How does a protein grip a surface where acidic side chains and exposed backbone lie beside small hydrophobic patches? Burying the patches is favorable, but polar groups buried with them need partners to replace water. This is the problem posed by a site of helices and loops on a VapC family toxin from Microcella sp., approached here with a nanobody. All structures and binding effects below are computed, not measured.

Target: MRALLDTNTLLWWFQEPSRLTRAQYDTLADERHDIAVSSVSVAEISIKTSIGKLTGAEGITEWIARQGFRELPFANRHALPLADLPLHHRDPFDRMLVAQCIADDLVLITGDRRLSDYAIETIT

Starting nanobody: QVQLVESGGGLVQAGGSLRLSCAASGFTFSNGYKAWYRQAPGKEREWVAAIFGSEAITKYADSVKGRFTISRDNAKNTVYLQMNSLKPEDTAVYYCYVYKGRPYWGQGTQVTVSA

The two are predicted to dock like this:
Amino acid sequence: MRALLDTNTLLWWFQEPSRLTRAQYDTLADERHDIAVSSVSVAEISIKTSIGKLTGAEGITEWIARQGFRELPFANRHALPLADLPLHHRDPFDRMLVAQCIADDLVLITGDRRLSDYAIETIT
Amino acid sequence: QVQLVESGGGLVQAGGSLRLSCAASGFTFSNGYKAWYRQAPGKEREWVAAIFGSEAITKYADSVKGRFTISRDNAKNTVYLQMNSLKPEDTAVYYCYVYKGRPYWGQGTQVTVSA
């Protein structure tokens, strides 16, 4: 399985895995899966840290590397579907992740049921 | 070099049905993202339905759920929209959308639903 973590699920995996559903945990724990972390999520974490809305994730890139998760940069091909996404949801970080899933054929691991309104596969 | 051509539009009375087809040339369909959009006069283009992935996940706008069905035939390079129980508010130009490395759009087919 090729999957992309949303930002909150990424943080919970490293900081508070008891908040994950069984489906999310089993997917992330299975070493056979290709689990990606977007540069969009790292940017969201950095922005929220800079404005005082998030603490304790200063080591996030080291955690990602140690876990063997794949870093997925946000490329121009990922940006193009954004113009055409339906307006189910307004968070720009989440919409960029959905666009990456469309462009690269990824399953999104998310606790936000609003993201399952997009025509992408989700693990909630 | 890539073309998407919609067909199957026309005039139909309320409660009727139409089947739209979108045929691709210049590349082979995969399990990539395919969608239908529509645009009524004076309104912004809106997403209607999409199909994606090896499991053929389908999603629909609330206004068409239960009435419209998106499907694909990758061997024929075609995506379909079956439209049942049509209403006058479904009147629009319907556009096919395919993502393959970038978005591709068809030129549109007119659907007109009379009261």
């Amino acid at each position: 399985m090729r999957a992309l973590l949303d930002t909150n699920t990424l943080l919970w995996w490293f900081q508070e895995p008891s908040r994950l559903t069984r489906a999310q945990y089993d997917t992330l724990a299975d070493e056979r899966h290709d689990i990606a972390v977007s540069s969009v999520s790292v940017a969201e974490i950095s922005i929220k840290t800079s404005i005082g809305k998030l603490t304790g994730a200063e080591g996030i890139t080291e955690w990602i590397a140690r876990q063997g998760f794949r870093e997925l940069p946000f490329a121009n091909r990922h940006a193009l579907p954004l113009a055409d996404l339906p307006l189910h949801h307004r968070d720009p970080f989440d919409r960029m992740l959905v666009a990456q899933c469309i462009a690269d054929d990824l399953v999104l691991i998310t606790g936000d049921r609003r993201l399952s309104d997009y025509a992408i596969e989700t693990i909630t | 070099q890539v073309q998407l051509v919609e067909s199957g539009g026309g005039l139909v009375q309320a409660g009727g049905s139409l089947r739209l087809s979108c045929a691709a040339s210049g590349f082979t369909f995969s399990n990539g993202y395919k969608a239908w959009y529509r645009q009524a006069p004076g309104k912004e283009r809106e997403w209607v339905a999409a199909i994606f992935g090896s499991e053929a996940i389908t999603k629909y706008a609330d206004s068409v759920k239960g009435r419209f069905t998106i499907s694909r035939d990758n061997a024929k390079n075609t995506v379909y929209l079956q439209m049942n129980s049509l209403k006058p508010e479904d009147t629009a130009v319907y556009y096919c959308y395919v993502y393959k490395g970038r978005p591709y759009w068809g030129q549109g087919t007119q659907v007109t639903v009379s009261a």

Numbering runs sequentially along each chain, not by an antibody scheme. Mutations are always in the binder, and each mutant is compared with the parent, the best design so far.

## Mutant 1

Phe52 in CDR2 packs against target Cys101, Ile102, Asp105, Ala119 and Ile120, Lys59 hydrogen-bonds to target Ser116's backbone, and Gly32 and Gly101 graze the site. Do Gly32→His, Phe52→Tyr, Lys59→Asn and Gly101→Leu compromise predicted binding?

Result: Yes, severely. No reliable pose emerges, so contacts cannot explain the loss.

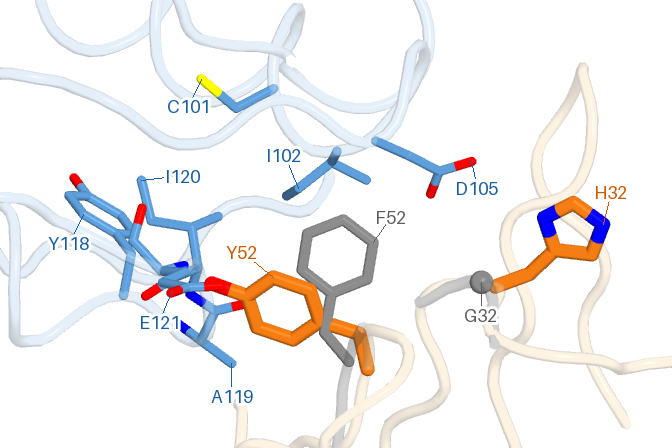
Phe52→Tyr and Gly32→His on the parent's pose near target Ile102 and Asp105, with old side chains gray, new ones orange and target residues blue. Dashes in these pictures mark polar contacts in a single prediction; the text follows the consensus of the predictions, so the two can differ.

## Mutant 2

Ile57 touches target Glu121, Pro103 touches target Leu80, and Tyr99 in CDR3 hydrogen-bonds to target Arg77's backbone. True or false: Phe52→Tyr, Ile57→Trp, Tyr99→Val and Pro103→Arg change predicted binding very little.

Result: False; it deteriorates sharply, leaving no dependable pose. Both mutants so far contain Tyr52, but neither isolates it.

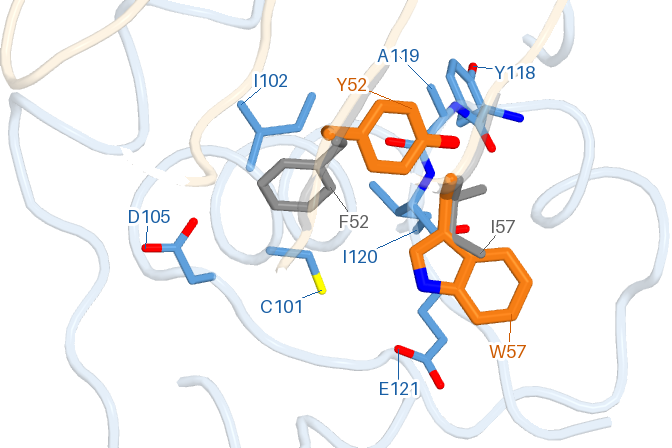
Phe52→Tyr and Ile57→Trp on the parent's pose near target Asp105 and Glu121.

## Mutant 3

Phe52's ring lies against both hydrophobic target residues and the charged Asp105. How would Phe52→Gln alone change modelled engagement?

Result: It strengthens engagement, and this mutant becomes the parent. Gln52 hydrogen-bonds to target Asp105 and the backbone of target Cys101 and Ile102. Binder Tyr33 gains hydrogen bonds, while binder Tyr37 loses one. An amide probably suits this polar rim better than a ring that offers no such bonds.

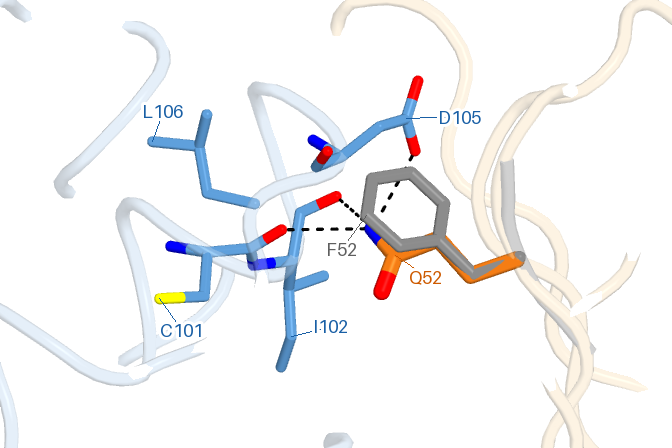
Phe52→Gln, with the old binder overlaid on the new pose, beside target Cys101, Ile102 and Asp105.

## Mutant 4

Besides its bond to target Arg77, Tyr99 packs against target Pro81, Ile102 and Ala103. Indicate whether Tyr99→Ile raises, lowers or preserves predicted binding.

Result: It lowers it. Ile99 keeps only Pro81, and binder Tyr33 loses its new hydrogen bonds. In this parent, the shorter side chain seems to leave too much surface uncovered.

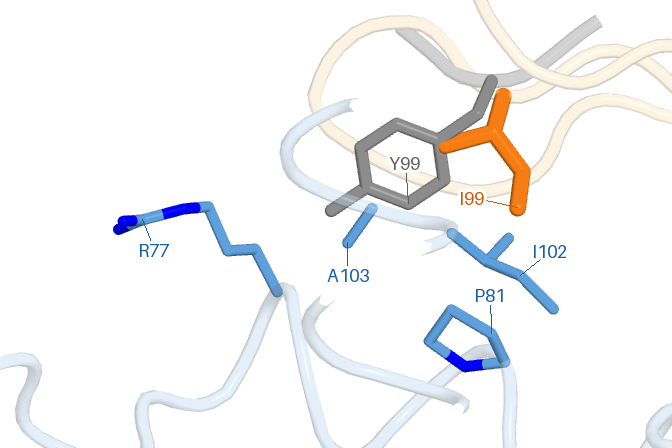
Tyr99→Ile beside target Arg77, Pro81, Ile102 and Ala103.

## Mutant 5

Lys59 now hydrogen-bonds to the backbone of target Ser116, Tyr118 and Ile120. Ile57 touches target Glu121, while Gly53 and Arg102 make only glancing contact. Do Gly53→Ser, Ile57→Tyr, Lys59→Leu and Arg102→Gly compromise predicted binding?

Result: Yes, greatly. Tyr57 adds packing on target Val107 and Ser53 bonds to target Asp105, but Leu59 can only pack, and Gln52 changes backbone partners. Losing the lysine's amine, a good donor to backbone carbonyls, plausibly contributes.

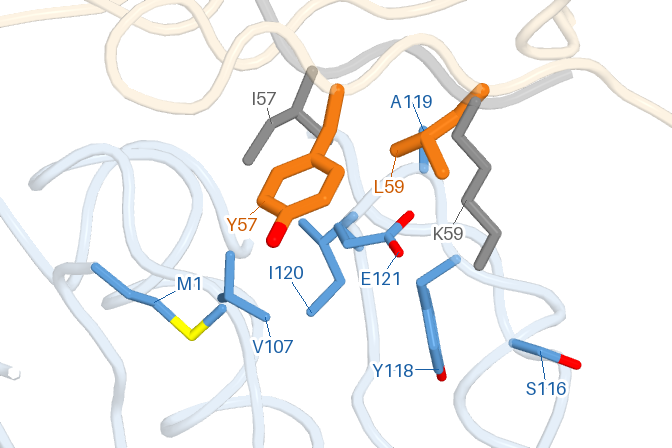
Lys59→Leu and Ile57→Tyr near target Val107, Ser116, Ile120 and Glu121.

## Mutant 6

Ile57 and Lys59 hold the target's Ser116–Glu121 stretch, Pro103 rests on target Leu80, and Arg102 brushes it. True or false: Ile57→Gln, Lys59→Ser, Arg102→Gly and Pro103→Glu change predicted binding very little.

Result: False; it deteriorates, and the pose shifts. Gln57 bonds to the backbone of target Cys101 and Ile102, and Ser59 to that of Tyr118, but binder positions 102 and 103 lose contact. The new bonds apparently do not repay what is lost.

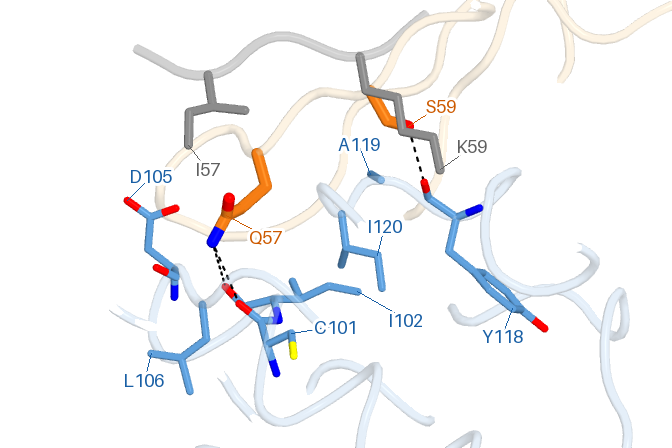
Lys59→Ser and Ile57→Gln near target Cys101, Ile102 and Tyr118.

## Mutant 7

Gln52 bonds to three target residues, Ala50 touches target Ala119, and Gly32 and Arg102 are peripheral. How would Gly32→Lys, Ala50→Met, Gln52→Arg and Arg102→His change modelled engagement?

Result: They weaken it greatly. Arg52 forms a salt bridge with target Glu121 but lacks the bonds to Cys101 and Ile102, while Met50 reaches target Ile120. The added bulk may fit poorly, though no single mutation can be blamed.

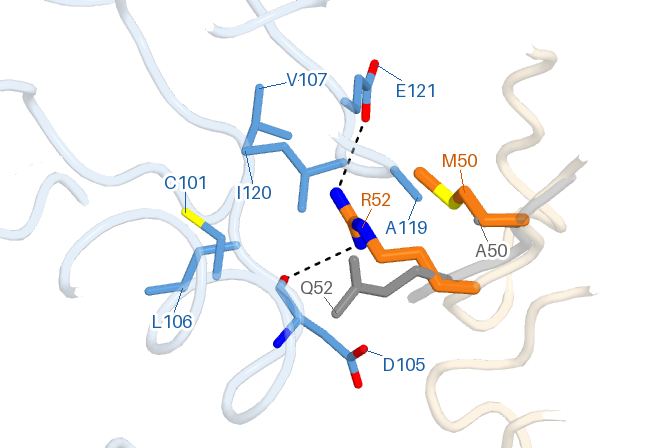
Gln52→Arg and Ala50→Met near target Asp105, Ile120 and Glu121.

## Mutant 8

Gln52 still bonds to target Cys101, Ile102 and Asp105, and Arg102 skims target Leu80. Indicate whether Gln52→Asn with Arg102→Gln raises, lowers or preserves predicted binding.

Result: The pair raises it, and both are carried forward. Neither new residue makes firm contact, but in the binder's framework Tyr37 regains its bond to target Asp84's backbone and Trp47 packs on target Pro86 and His88. The shorter amide may let the framework settle closer, although Gln102 could also contribute.

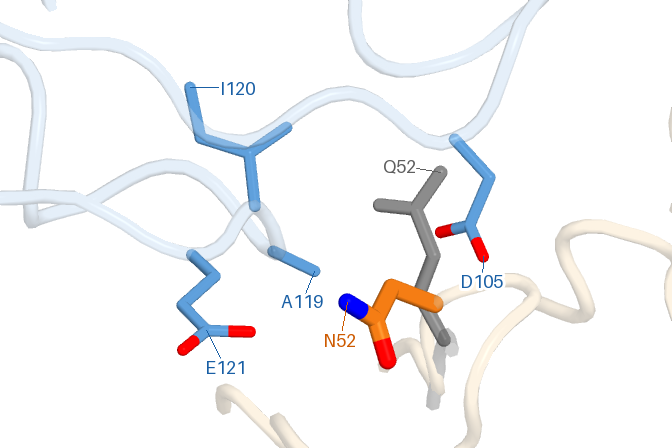
Gln52→Asn, with the old binder overlaid on the new pose, near target Asp105, Ala119 and Glu121.

## Mutant 9

Tyr33 in CDR1 packs on target Ile102 and Ala119, Tyr97 on target Asp84 and Tyr99 on target Pro81 and Ala103, while Gly53 grazes target Asp105. Do Tyr33→Asn, Gly53→Ile, Tyr97→Phe and Tyr99→Trp compromise predicted binding?

Result: Yes, severely. With three contacting tyrosines replaced and no trustworthy pose, the cause is unresolved.

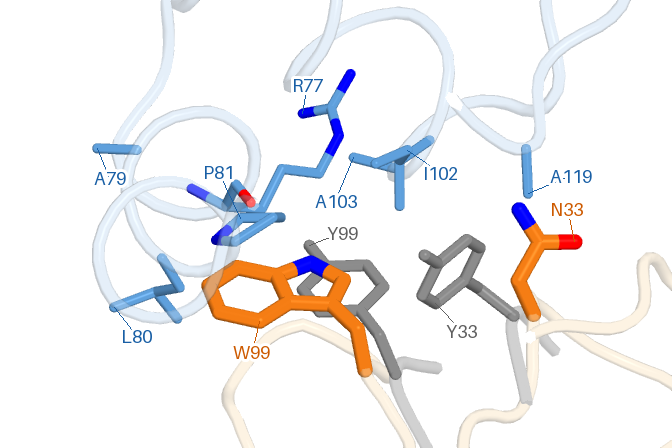
Tyr99→Trp and Tyr33→Asn on the parent's pose near target Pro81, Ile102 and Ala119.

## Mutant 10

Tyr33 covers target Ile102 and Ala119, and Ser54's backbone bonds to target Asp105. True or false: Tyr33→Asn with Ser54→Ile changes predicted binding very little.

Result: False; it deteriorates sharply, again without a credible pose. The recurrence of Asn33 suggests that the ring matters, but Ile54 may also be harmful.

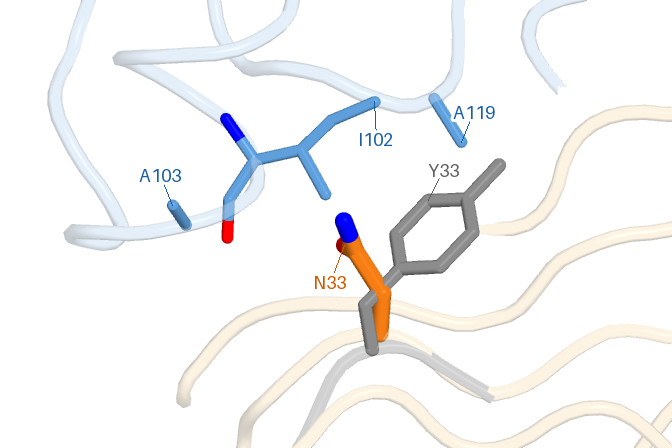
Tyr33→Asn on the parent's pose near target Ile102, Ala103 and Ala119.

## Mutant 11

Tyr99 bonds to target Arg77's backbone and packs on target Pro81 and Ala103. How would Tyr99→Phe change modelled engagement?

Result: It leaves engagement about the same, and the parent stays. Phe99 loses the bond, keeps the packing and adds target Leu80, so the hydroxyl appears dispensable.

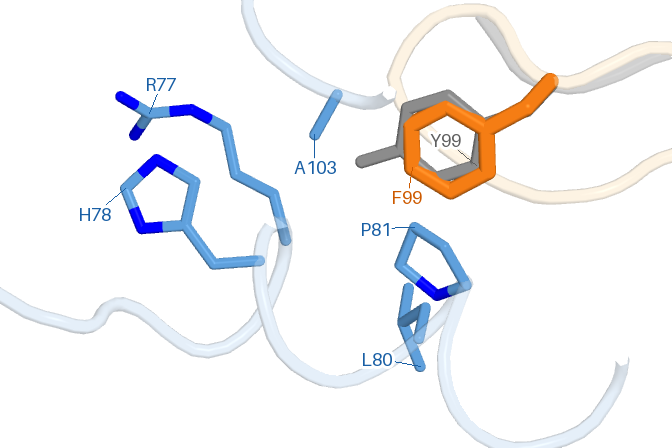
Tyr99→Phe beside target Arg77, Leu80, Pro81 and Ala103.

## Mutant 12

Ile57 now lies along target Ala119–Glu121, Tyr99 covers target Pro81, and Gly53 and Gly101 graze target Asp105 and Arg77, respectively. Indicate whether Gly53→Asp, Ile57→Phe, Tyr99→Leu and Gly101→Arg raise, lower or preserve predicted binding.

Result: They lower it greatly, with no convincing pose. Placing like charges near target Asp105 and Arg77 could cause repulsion, but that is conjecture.

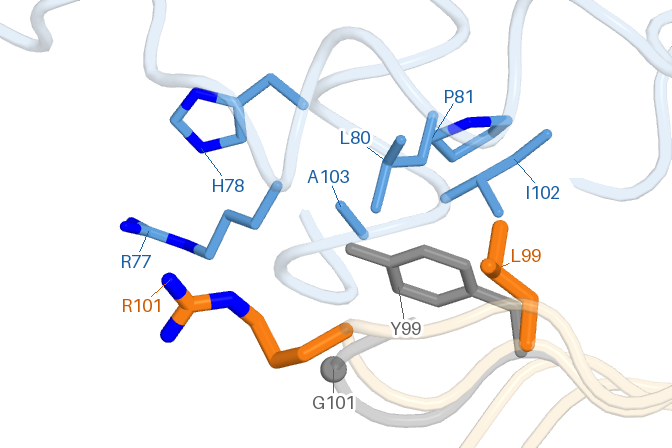
Gly101→Arg and Tyr99→Leu on the parent's pose near target Arg77, Leu80 and Pro81.

## Mutant 13

Ser30, Gly32 and Glu55 have no stable target contacts, while Tyr99 meets target Arg77, Pro81 and Ala103. Do Ser30→Gly, Gly32→Ala, Glu55→Lys and Tyr99→Ile compromise predicted binding?

Result: No, they improve it, and all four enter the parent. Lys55 forms a salt bridge with target Glu121, Asn52 bonds to target Ala119's backbone and Tyr97 bonds to target Asp84. Gly30 and Ala32 make no steady contact, and Ile99 touches only Pro81. Because Ile99 alone was unfavorable earlier, the charge reversal is a plausible, though unisolated, source of the gain.

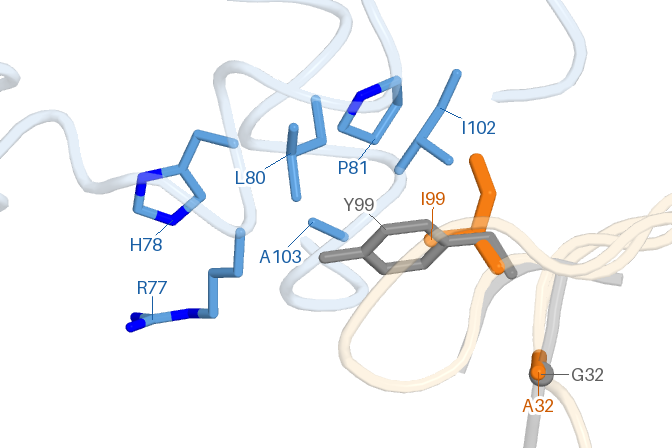
Tyr99→Ile and Gly32→Ala, with target Arg77, Pro81 and Ile102.

## Mutant 14

Tyr97 packs against and hydrogen-bonds to target Asp84, and Gly101 brushes target Arg77. True or false: Tyr97→Phe with Gly101→Ala changes predicted binding very little.

Result: False; it deteriorates. Phe97 keeps the packing without the bond, and Ala101 remains peripheral. The likely cost is a carboxylate deprived of its hydroxyl partner, though the mutations are not separated.

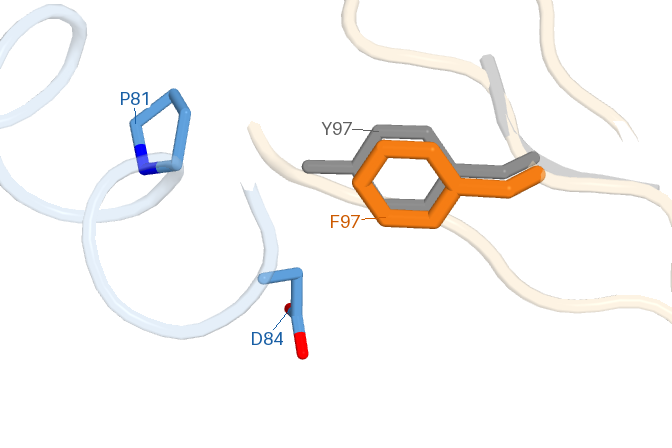
Tyr97→Phe beside target Pro81 and Asp84.

## Mutant 15

Asn52 bonds to target Ala119, Tyr97 bonds to target Asp84, Ile99 touches target Pro81 and Gly101 skims target Arg77. How would Asn52→Ser, Tyr97→Ser, Ile99→Leu and Gly101→Val change modelled engagement?

Result: They weaken it greatly, and the pose becomes uncertain. The serines may be too short to reach the old partners, but no contacts confirm this.

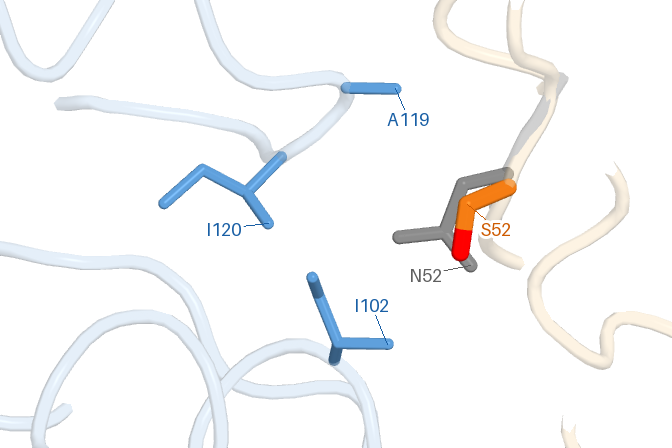
Asn52→Ser near target Ile102, Ala119 and Ile120.

## Mutant 16

Gly101 makes only slight contact with target Arg77. Indicate whether Gly101→Asp raises, lowers or preserves predicted binding.

Result: It roughly preserves it, and the parent stays. Asp101 forms no salt bridge with the arginine, probably because it sits at the interface's edge.

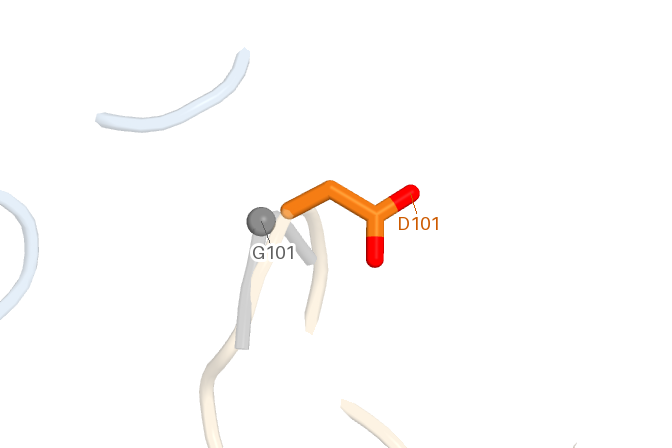
Gly101→Asp, with no target residue close enough to draw.

## What the target wants

The best design is mutant 13, carrying Ser30→Gly, Gly32→Ala, Phe52→Asn, Glu55→Lys, Tyr99→Ile and Arg102→Gln. It is predicted to bind far better than the start, with a confidently modelled interface.

Final nanobody: QVQLVESGGGLVQAGGSLRLSCAASGFTFGNAYKAWYRQAPGKEREWVAAINGSKAITKYADSVKGRFTISRDNAKNTVYLQMNSLKPEDTAVYYCYVIKGQPYWGQGTQVTVSA

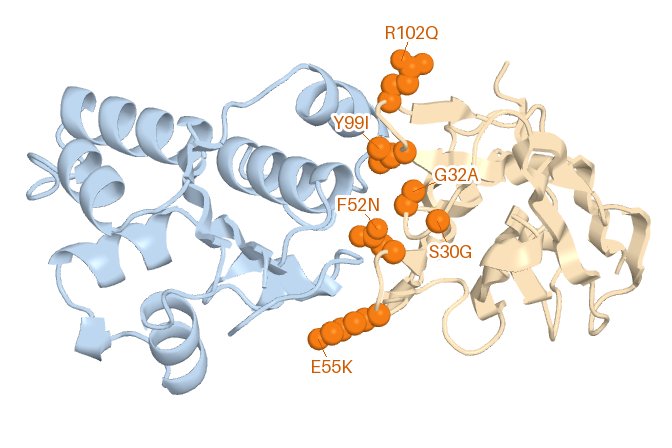
The final complex, with the target pale blue, the binder pale orange and side chains that differ from the start as orange spheres.

Along the target's Ser116–Glu121 stretch, the predictions favor a neutral amide at binder position 52, a lysine at 55 facing Glu121, isoleucine packing at 57 and a lysine at 59 bonding to backbone. They also favor keeping binder Tyr33 on target Ile102.

Around target Asp84, they favor a hydroxyl-bearing ring at binder position 97, supported by framework Tyr37 and Trp105, with Trp47 on target Pro86 and His88. Target Leu80 and Pro81 take nonpolar contact from binder positions 99 and 103. At 99, phenylalanine matches tyrosine, whereas isoleucine appears in an improved design only alongside other mutations.

The predictions discourage bulky residues at binder positions 52 and 57, removing Lys59's amine, and shrinking Tyr33 or Tyr97, although these warnings rest mostly on combined mutations. Charge alone is not enough: an opposite charge at peripheral binder position 101 brings no predicted gain.